The target was a DUF2188 domain-containing protein from Stenotrophomonas.

Target sequence: MLIRVQNEQRHWRVLHPQKTETVSFHEGTAAFDFADALARDLHARTGQACAVRVETPDSYVDTVRYG

Starting nanobody, numbered sequentially along the chain: EVQLVESGGGLVQPGGSLRLSCAASGRDFILFQGAWYRQAPGKGRELVAGIDFFGSTKYADSVKGRFTISRDNAKNTLYLQMNSLRPEDTAVYYCVAIPAYEGGFFDSPNGPDGYWGQGTLVTVSS

Predicted structure:
């Protein structure tokens, strides 16, 4: 399962792999902290491997992985 | 299955202050919006204050300037500081956790898939 963190026009949003709604933050550190907690929660509840990817328009960085 | 336990309610004189706490367990509270609702005798439940993922807050007009909602994600705790209390603030106060991606917004009282505490009684009386 892949949680995606994107920066868009001074906002940071966290995309859930299975939901269409997004959660937005003013700061990248807050967005990442939320995404990290979400990855741990999804892994604990589903048993599936979960990762957080921080995306830019042209690239991405994989950050944390659980499982 | 997030569990919510309120504390800090009691009897206080008009003009007094109380601080309500809500301890969350089972899941990280960072994954939830937080809210306080209250129910006075003979009335429905009403939103008192809410705090979202941005840290943005909303207050009922009747408490604006007197009450302050806050959260401490490291302690999995939601707070309500109540100052300048009035007899009309007498109610059972409920902590509510509304999950991200599925619970709606904290000011949707008729059908959130949120989790509710058992409530704590605040009585403001001489």
């Amino acid at each position: 399962m892949l949680i995606r963190v994107q920066n868009e026009q001074r906002h940071w949003r966290v995309l859930h792999p299975q939901k269409t709604e997004t959660v937005s933050f003013h700061e990248g550190t807050a967005a990442f902290d939320f995404a990290d907690a979400l990855a741990r929660d999804l892994h604990a509840r589903t048993g599936q491997a979960c990762a957080v990817r921080v995306e830019t328009p042209d690239s991405y960085v994989d950050t944390v992985r659980y499982g | 299955e997030v569990q919510l336990v309120e504390s800090g309610g009691g009897l206080v004189q008009p003009g007094g202050s109380l601080r309500l706490s809500c301890a969350a367990s089972g899941r990280d509270f960072i994954l939830f919006q937080g809210a306080w609702y209250r129910q006075a005798p003979g009335k429905g439940r009403e939103l008192v204050a809410g705090i979202d993922f941005f840290g943005s807050t909303k207050y009922a007009d009747s408490v604006k300037g007197r009450f302050t909602i806050s959260r401490d994600n490291a302690k999995n705790t939601l707070y309500l500081q109540m100052n300048s209390l009035r007899p009309e603030d007498t109610a059972v106060y409920y902590c509510v956790a509304i999950p991200a991606y599925e619970g709606g917004f904290f000011d949707s009282p008729n059908g959130p898939d949120g989790y509710w505490g058992q409530g704590t009684l605040v009585t403001v009386s001489s």

All structures and effects on binding were computed rather than measured.

The isoleucine 30 to serine change in the binder's CDR1 loop was predicted to hurt binding badly. Ile30 had rested against Asp33 and Phe34 on a target helix, and with serine there the binder could not be placed reliably. A small polar side chain probably could not replace the hydrophobic cover that isoleucine gave the Phe34 ring. The starting design remained the template, the best design so far and the basis for the next variant.

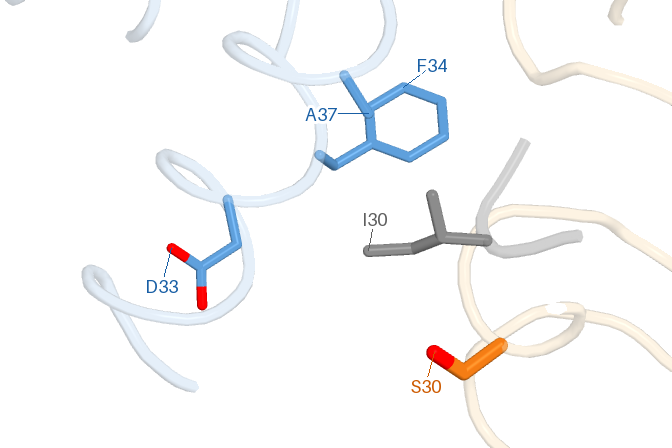
Isoleucine 30 to serine beside target Asp33, Phe34 and Ala37, with the old side chain gray, the new one orange and target residues blue. Here and below, any dashes link polar atoms that lie close in one sampled model; the text goes by what most predictions agree on, which may be fewer bonds.

Against the target, the tyrosine 101 to arginine form was predicted to perform far worse than the template. In CDR3, Tyr101 had hydrogen-bonded to the backbone of target Val14 while nestling among His16, Lys19, Glu21, Thr22, Val23, Phe34 and Leu38. The arginine variant had no dependable binding position. A flexible, positive side chain was presumably a poor replacement for a flat ring in a partly hydrophobic site that already held a lysine.

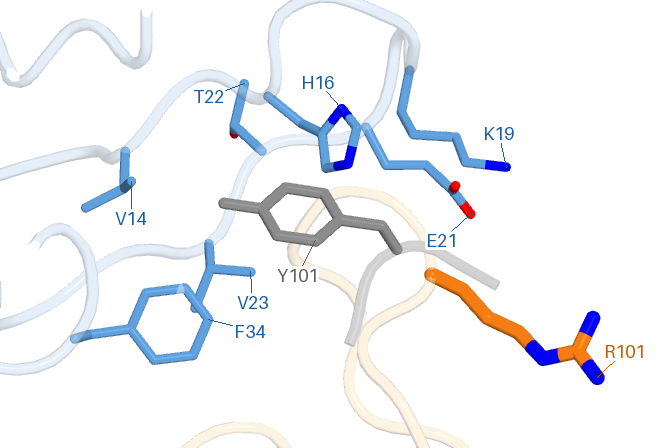
Tyrosine 101 to arginine, overlaid on the template's pose, among target residues including Val14, His16, Lys19 and Phe34.

When the glutamate 102 to lysine substitution was introduced into the template, predicted binding declined sharply. Glu102, in CDR3, had only grazed target Glu21, yet with lysine the arrangement of the complex became uncertain. A positive charge near a glutamate might look attractive on paper, and the slight original contact did not explain so large a loss.

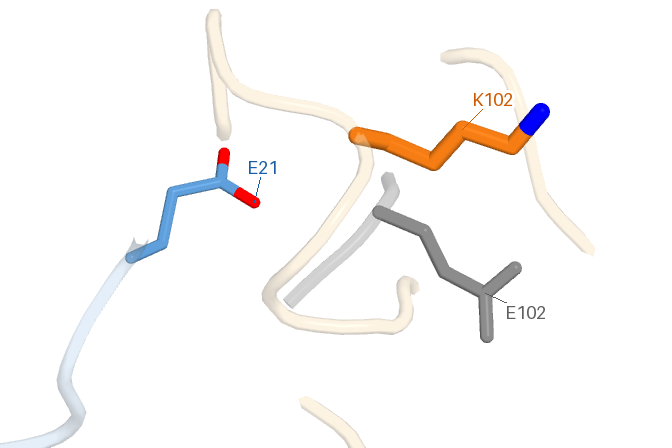
Glutamate 102 to lysine, overlaid on the template's pose, near target Glu21.

Relative to the template, leucine 31 to tyrosine greatly weakened the modelled association. Leu31 of CDR1 had sat against Phe34, Ala37, Leu38 and Asp41, which lay along one face of the target helix. No convincing complex emerged with tyrosine. The spot seemed to suit a compact aliphatic side chain, with too little room for a long, rigid ring.

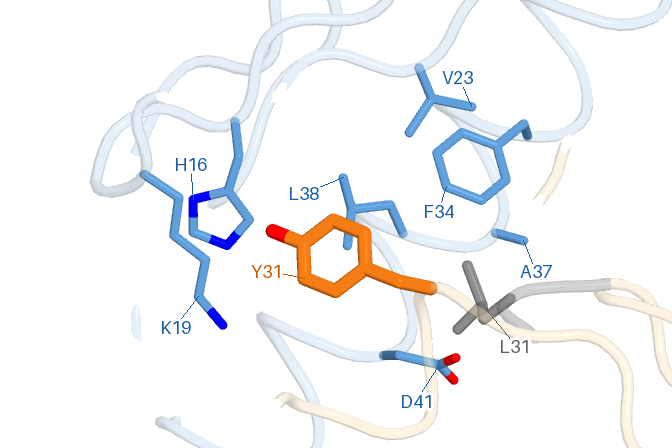
Leucine 31 to tyrosine among target residues including Phe34, Ala37, Leu38 and Asp41.

Next to the template, the glutamate 102 to arginine variant was predicted to bind far worse. As with lysine, a marginal contact with target Glu21 gave way to a binder with no well-defined placement. The two results suggested that long, positive side chains were unwelcome at position 102, although the contacts did not show why.

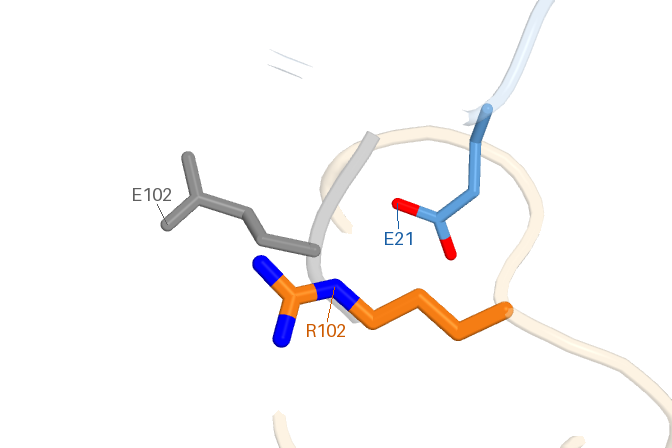
Glutamate 102 to arginine, superimposed on the template's pose, near target Glu21.

Swapping tyrosine 101 to valine was expected to leave the nanobody a much weaker binder. Val101 lay against target Lys19 alone, giving up the hydrogen bond to Val14 and the rest of the tyrosine's broad contact. Hydrophobic character by itself appeared insufficient, as valine had neither the reach to fill the site nor a hydroxyl to offer the target backbone.

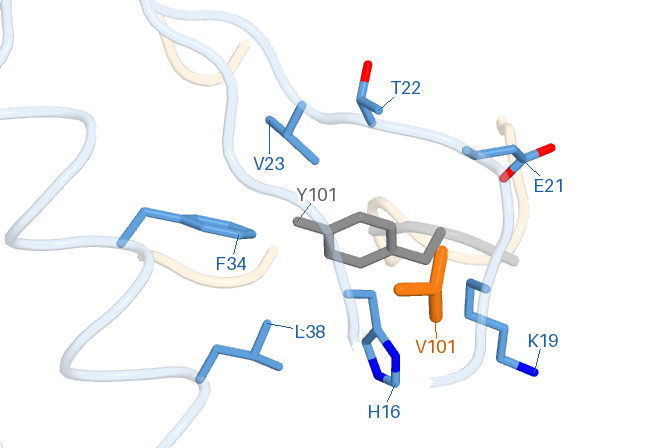
Tyrosine 101 to valine with target residues including His16, Lys19, Val23 and Leu38.

The glutamine 33 to proline change severely hurt computed binding. Gln33, in CDR1, had made no consistent contact with the target, so no lost interaction explained why the variant could not be positioned with confidence. Because proline restricts the backbone and lacks an amide hydrogen, it may have distorted the loop that presented the binder's Ile30 and Leu31.

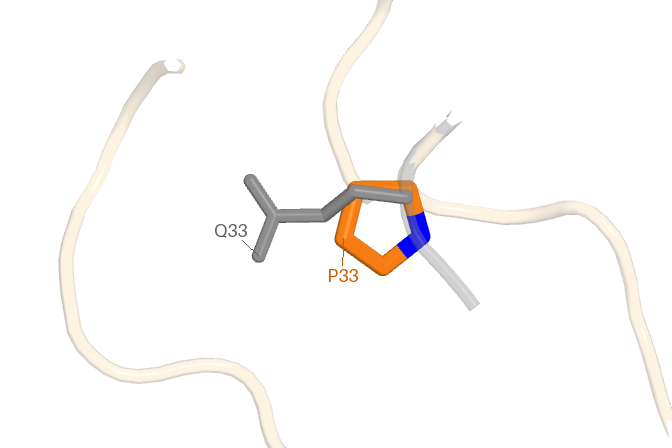
Glutamine 33 to proline, overlaid on the template's pose, with no target residue near enough to be drawn.

Against the target, the arginine 27 to proline form performed far worse than the template in the prediction. Arg27 of CDR1 had formed a salt bridge with target Asp41 and leaned on Arg45, despite their like charges. Pro27 merely brushed Asp41. Elsewhere, binder Glu102 gained packing and a salt bridge with target Lys19, but this apparently could not make up for losing the arginine's contacts, or perhaps for a stiffened CDR1.

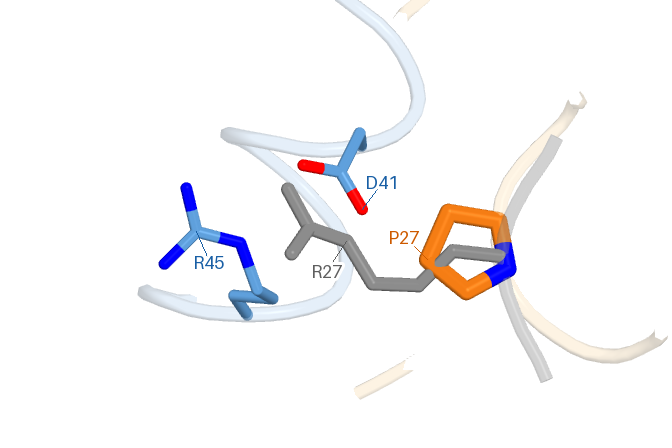
Arginine 27 to proline beside target Asp41 and Arg45.

When phenylalanine 54 to asparagine was introduced into the template, predicted binding improved greatly. Phe54, in CDR2, had lain across target Ser24, Phe25 and His26, where a strand ran into a loop. Asn54 kept the contacts with Phe25 and His26 and dropped the one with Ser24, so the contacts alone did not account for the gain. A smaller, polar side chain may have fitted this partly polar surface more comfortably. This variant became the template.

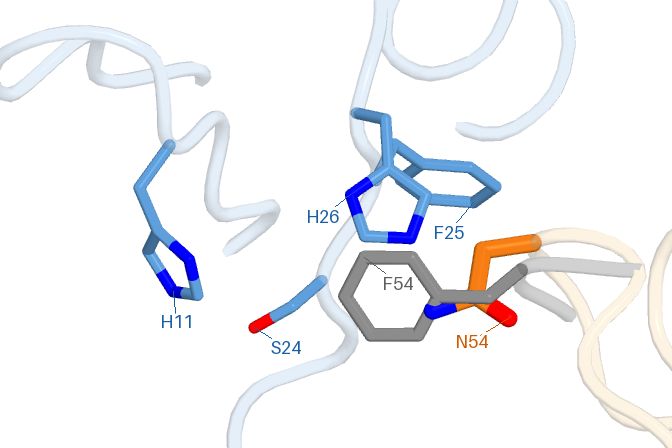
Phenylalanine 54 to asparagine with target His11, Ser24, Phe25 and His26.

Relative to the new template, aspartate 28 to glycine weakened the modelled association. Asp28 of CDR1 had made a salt bridge with Arg40 on the target helix, whereas glycine made no lasting contact. Loss of the charge pair was the likeliest cause, and the template kept its aspartate.

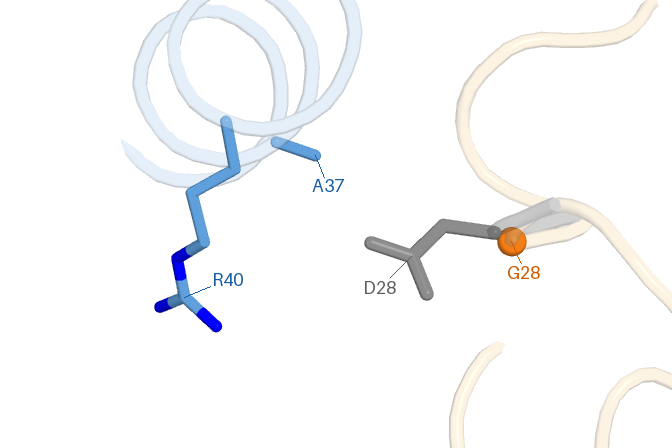
Aspartate 28 to glycine near target Ala37 and Arg40.

Next to the template, the phenylalanine 53 to glutamate variant was predicted to bind about equally well. Glu53, in CDR2, met target Val23, Phe25 and Phe34 as the ring had, presumably through the hydrocarbon part of its side chain. Its neighbour Asn54 also gained hydrogen bonds to target His26, including its backbone. These may have offset the cost of putting a charge against a hydrophobic patch. The substitution was not carried forward.

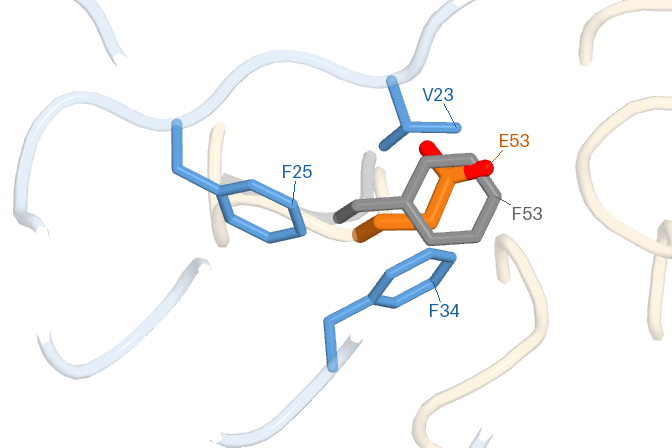
Phenylalanine 53 to glutamate beside target Val23, Phe25 and Phe34.

Swapping glutamate 102 to serine was expected to make the nanobody a stronger binder. Ser102 only skimmed target Glu21, much as glutamate had, so its direct contact offered little explanation. Serine plausibly eased repulsion between the two acidic residues without bringing in the long, positive side chain of lysine or arginine. This variant, carrying both Asn54 and Ser102, became the template.

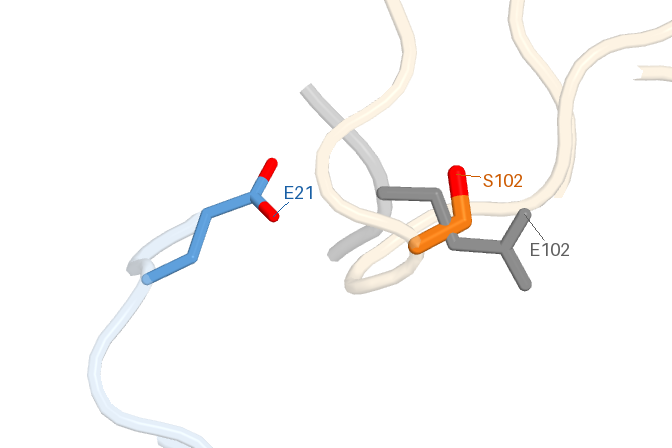
Glutamate 102 to serine near target Glu21.

The serine 102 to threonine change was roughly neutral for predicted binding. In place of serine's glancing contact, Thr102 formed a hydrogen bond from its backbone to target Glu21, with no evident net benefit. The position seemed to accept either small, uncharged hydroxyl residue, and serine stayed in the template.

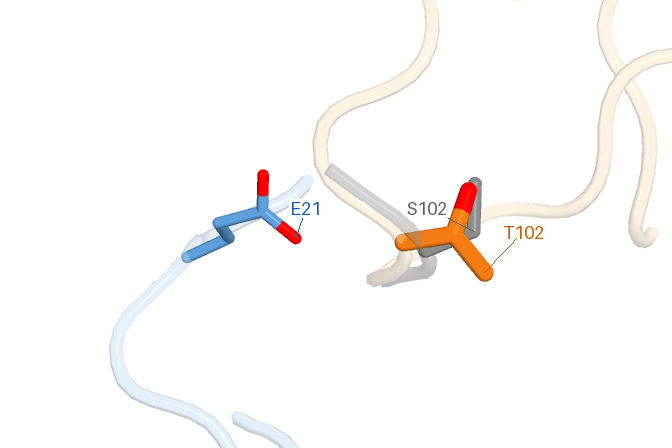
Serine 102 to threonine near target Glu21.

Against the target, the leucine 31 to tryptophan form was computed to perform far worse than the template. Leucine's fit against target Phe34, Ala37, Leu38 and Asp41 gave way to a complex too uncertain to interpret. Together with the tyrosine result, this supported the idea that large aromatic rings crowded this face of the helix.

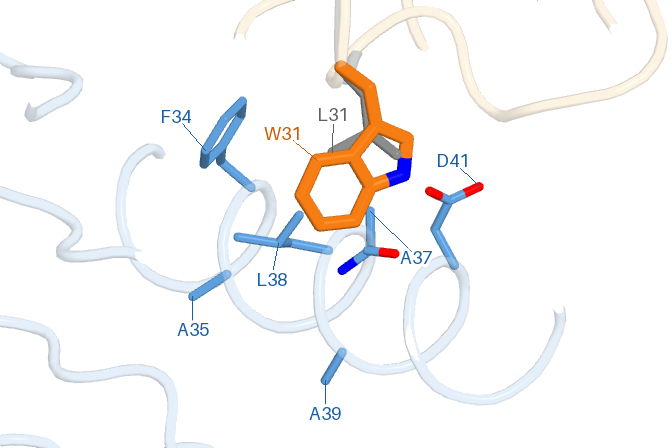
Leucine 31 to tryptophan, overlaid on the template's pose, with target residues including Phe34, Ala37, Leu38 and Asp41.

When tyrosine 101 to valine was introduced into the current template, predicted binding declined steeply. Val101 hardly reached target Lys19 and Glu21, and the tyrosine's packing and hydrogen bond were gone. A hydrogen bond that this template made from the backbone of Gly103 to target Glu21 also disappeared, suggesting that the ring helped hold the neighbouring stretch of CDR3 in place.

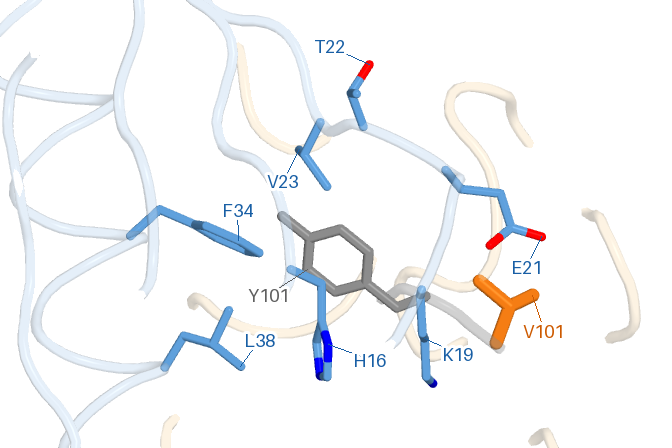
Tyrosine 101 to valine among target residues including Lys19, Glu21, Val23 and Phe34.

Relative to the template, phenylalanine 53 to methionine weakened the computed association. Met53 still touched target Val23, Phe25 and Phe34. Binder Asn54 gained a hydrogen bond to the backbone of target Ser24, while binder Gly103 lost its bond to Glu21. Since glutamate had been tolerated here in an earlier template, loss of the ring was an incomplete explanation, and the shifted hydrogen bonds may have contributed.

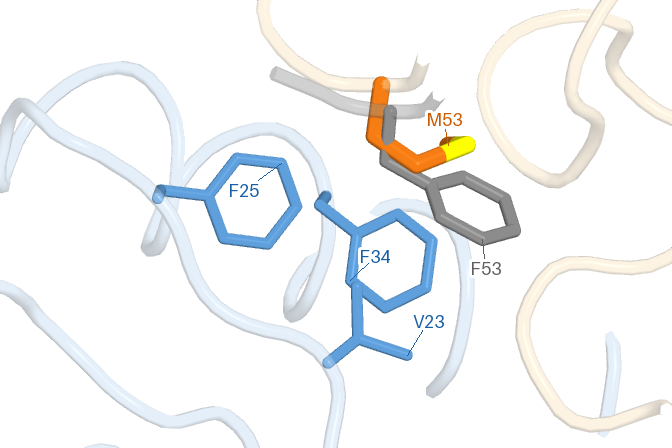
Phenylalanine 53 to methionine beside target Val23, Phe25 and Phe34.

Next to the template, the aspartate 28 to threonine variant was predicted to bind worse. The salt bridge to target Arg40 was replaced by a faint contact with Ala37. Flexible glycine and branched threonine had now both fallen short, which pointed to the missing negative charge as the shared cause.

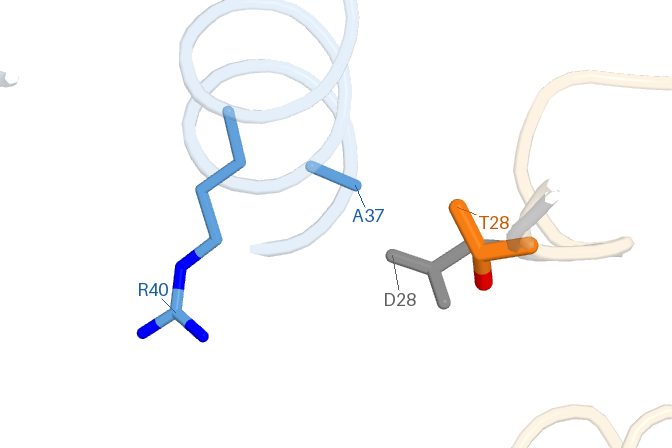
Aspartate 28 to threonine near target Ala37 and Arg40.

Swapping glycine 103 to lysine was expected to leave the nanobody a weaker binder. The backbone of Gly103 had hydrogen-bonded to target Glu21, but Lys103 kept no stable contact, despite carrying the opposite charge to that glutamate. Glycine probably allowed a close approach or a backbone shape that lysine could not manage.

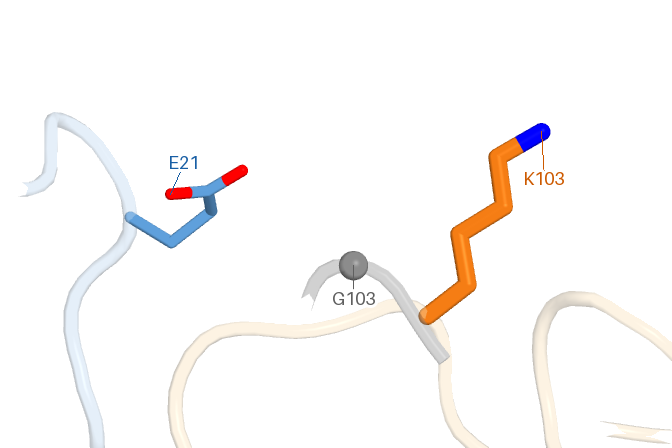
Glycine 103 to lysine near target Glu21.

The tyrosine 101 to arginine change, repeated in the current template, was predicted to hurt binding severely. The tyrosine's bond to target Val14 and its extensive packing again gave way to an unreliable placement. Arginine and valine had each fared poorly in both backgrounds, so the gains at binder positions 54 and 102 did not appear to lessen the dependence on Tyr101.

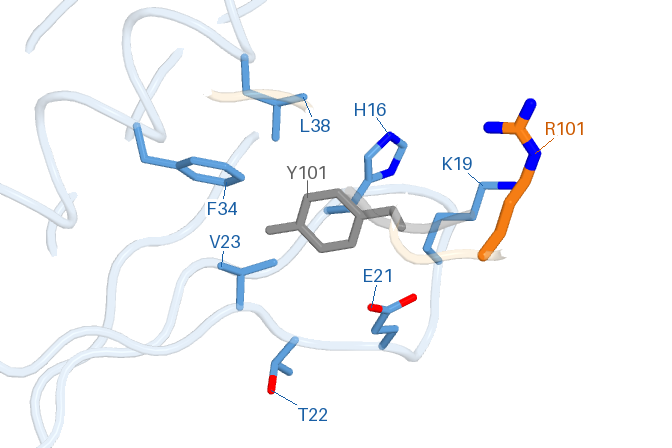
Tyrosine 101 to arginine, superimposed on the template's pose, among target residues including His16, Lys19, Phe34 and Leu38.

The best design overall combined phenylalanine 54 to asparagine with glutamate 102 to serine. It was predicted to bind far better than the starting nanobody, and its interface was modelled with confidence.

Final sequence: EVQLVESGGGLVQPGGSLRLSCAASGRDFILFQGAWYRQAPGKGRELVAGIDFNGSTKYADSVKGRFTISRDNAKNTLYLQMNSLRPEDTAVYYCVAIPAYSGGFFDSPNGPDGYWGQGTLVTVSS

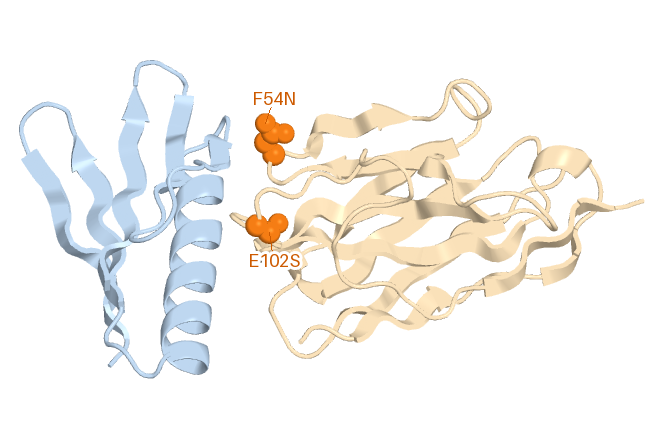
The whole final complex, with the target pale blue, the binder pale orange and the substituted side chains Asn54 and Ser102 as orange spheres.

Taken together, the predictions favored a binder that covered the target's hydrophobic surface around Phe34, here with Ile30, Leu31, Phe53, Ala100 and Tyr101. They preferred tyrosine at 101, which offered both broad packing and a hydrogen bond, and medium-sized aliphatic side chains at 30 and 31. Position 53 tolerated glutamate in place of phenylalanine but did less well with methionine. Beside this core they favored complementary charges, with binder Arg27 facing target Asp41 and binder Asp28 facing target Arg40. Smaller residues suited the remaining binder positions: asparagine at 54, serine or threonine at 102, and glycine at 103, whose backbone reached target Glu21. The predictions argued against large aromatics at 31, serine at 30, proline at 27 or 33, removal of the charge at 28, valine at 101, and long, positive side chains anywhere from 101 to 103.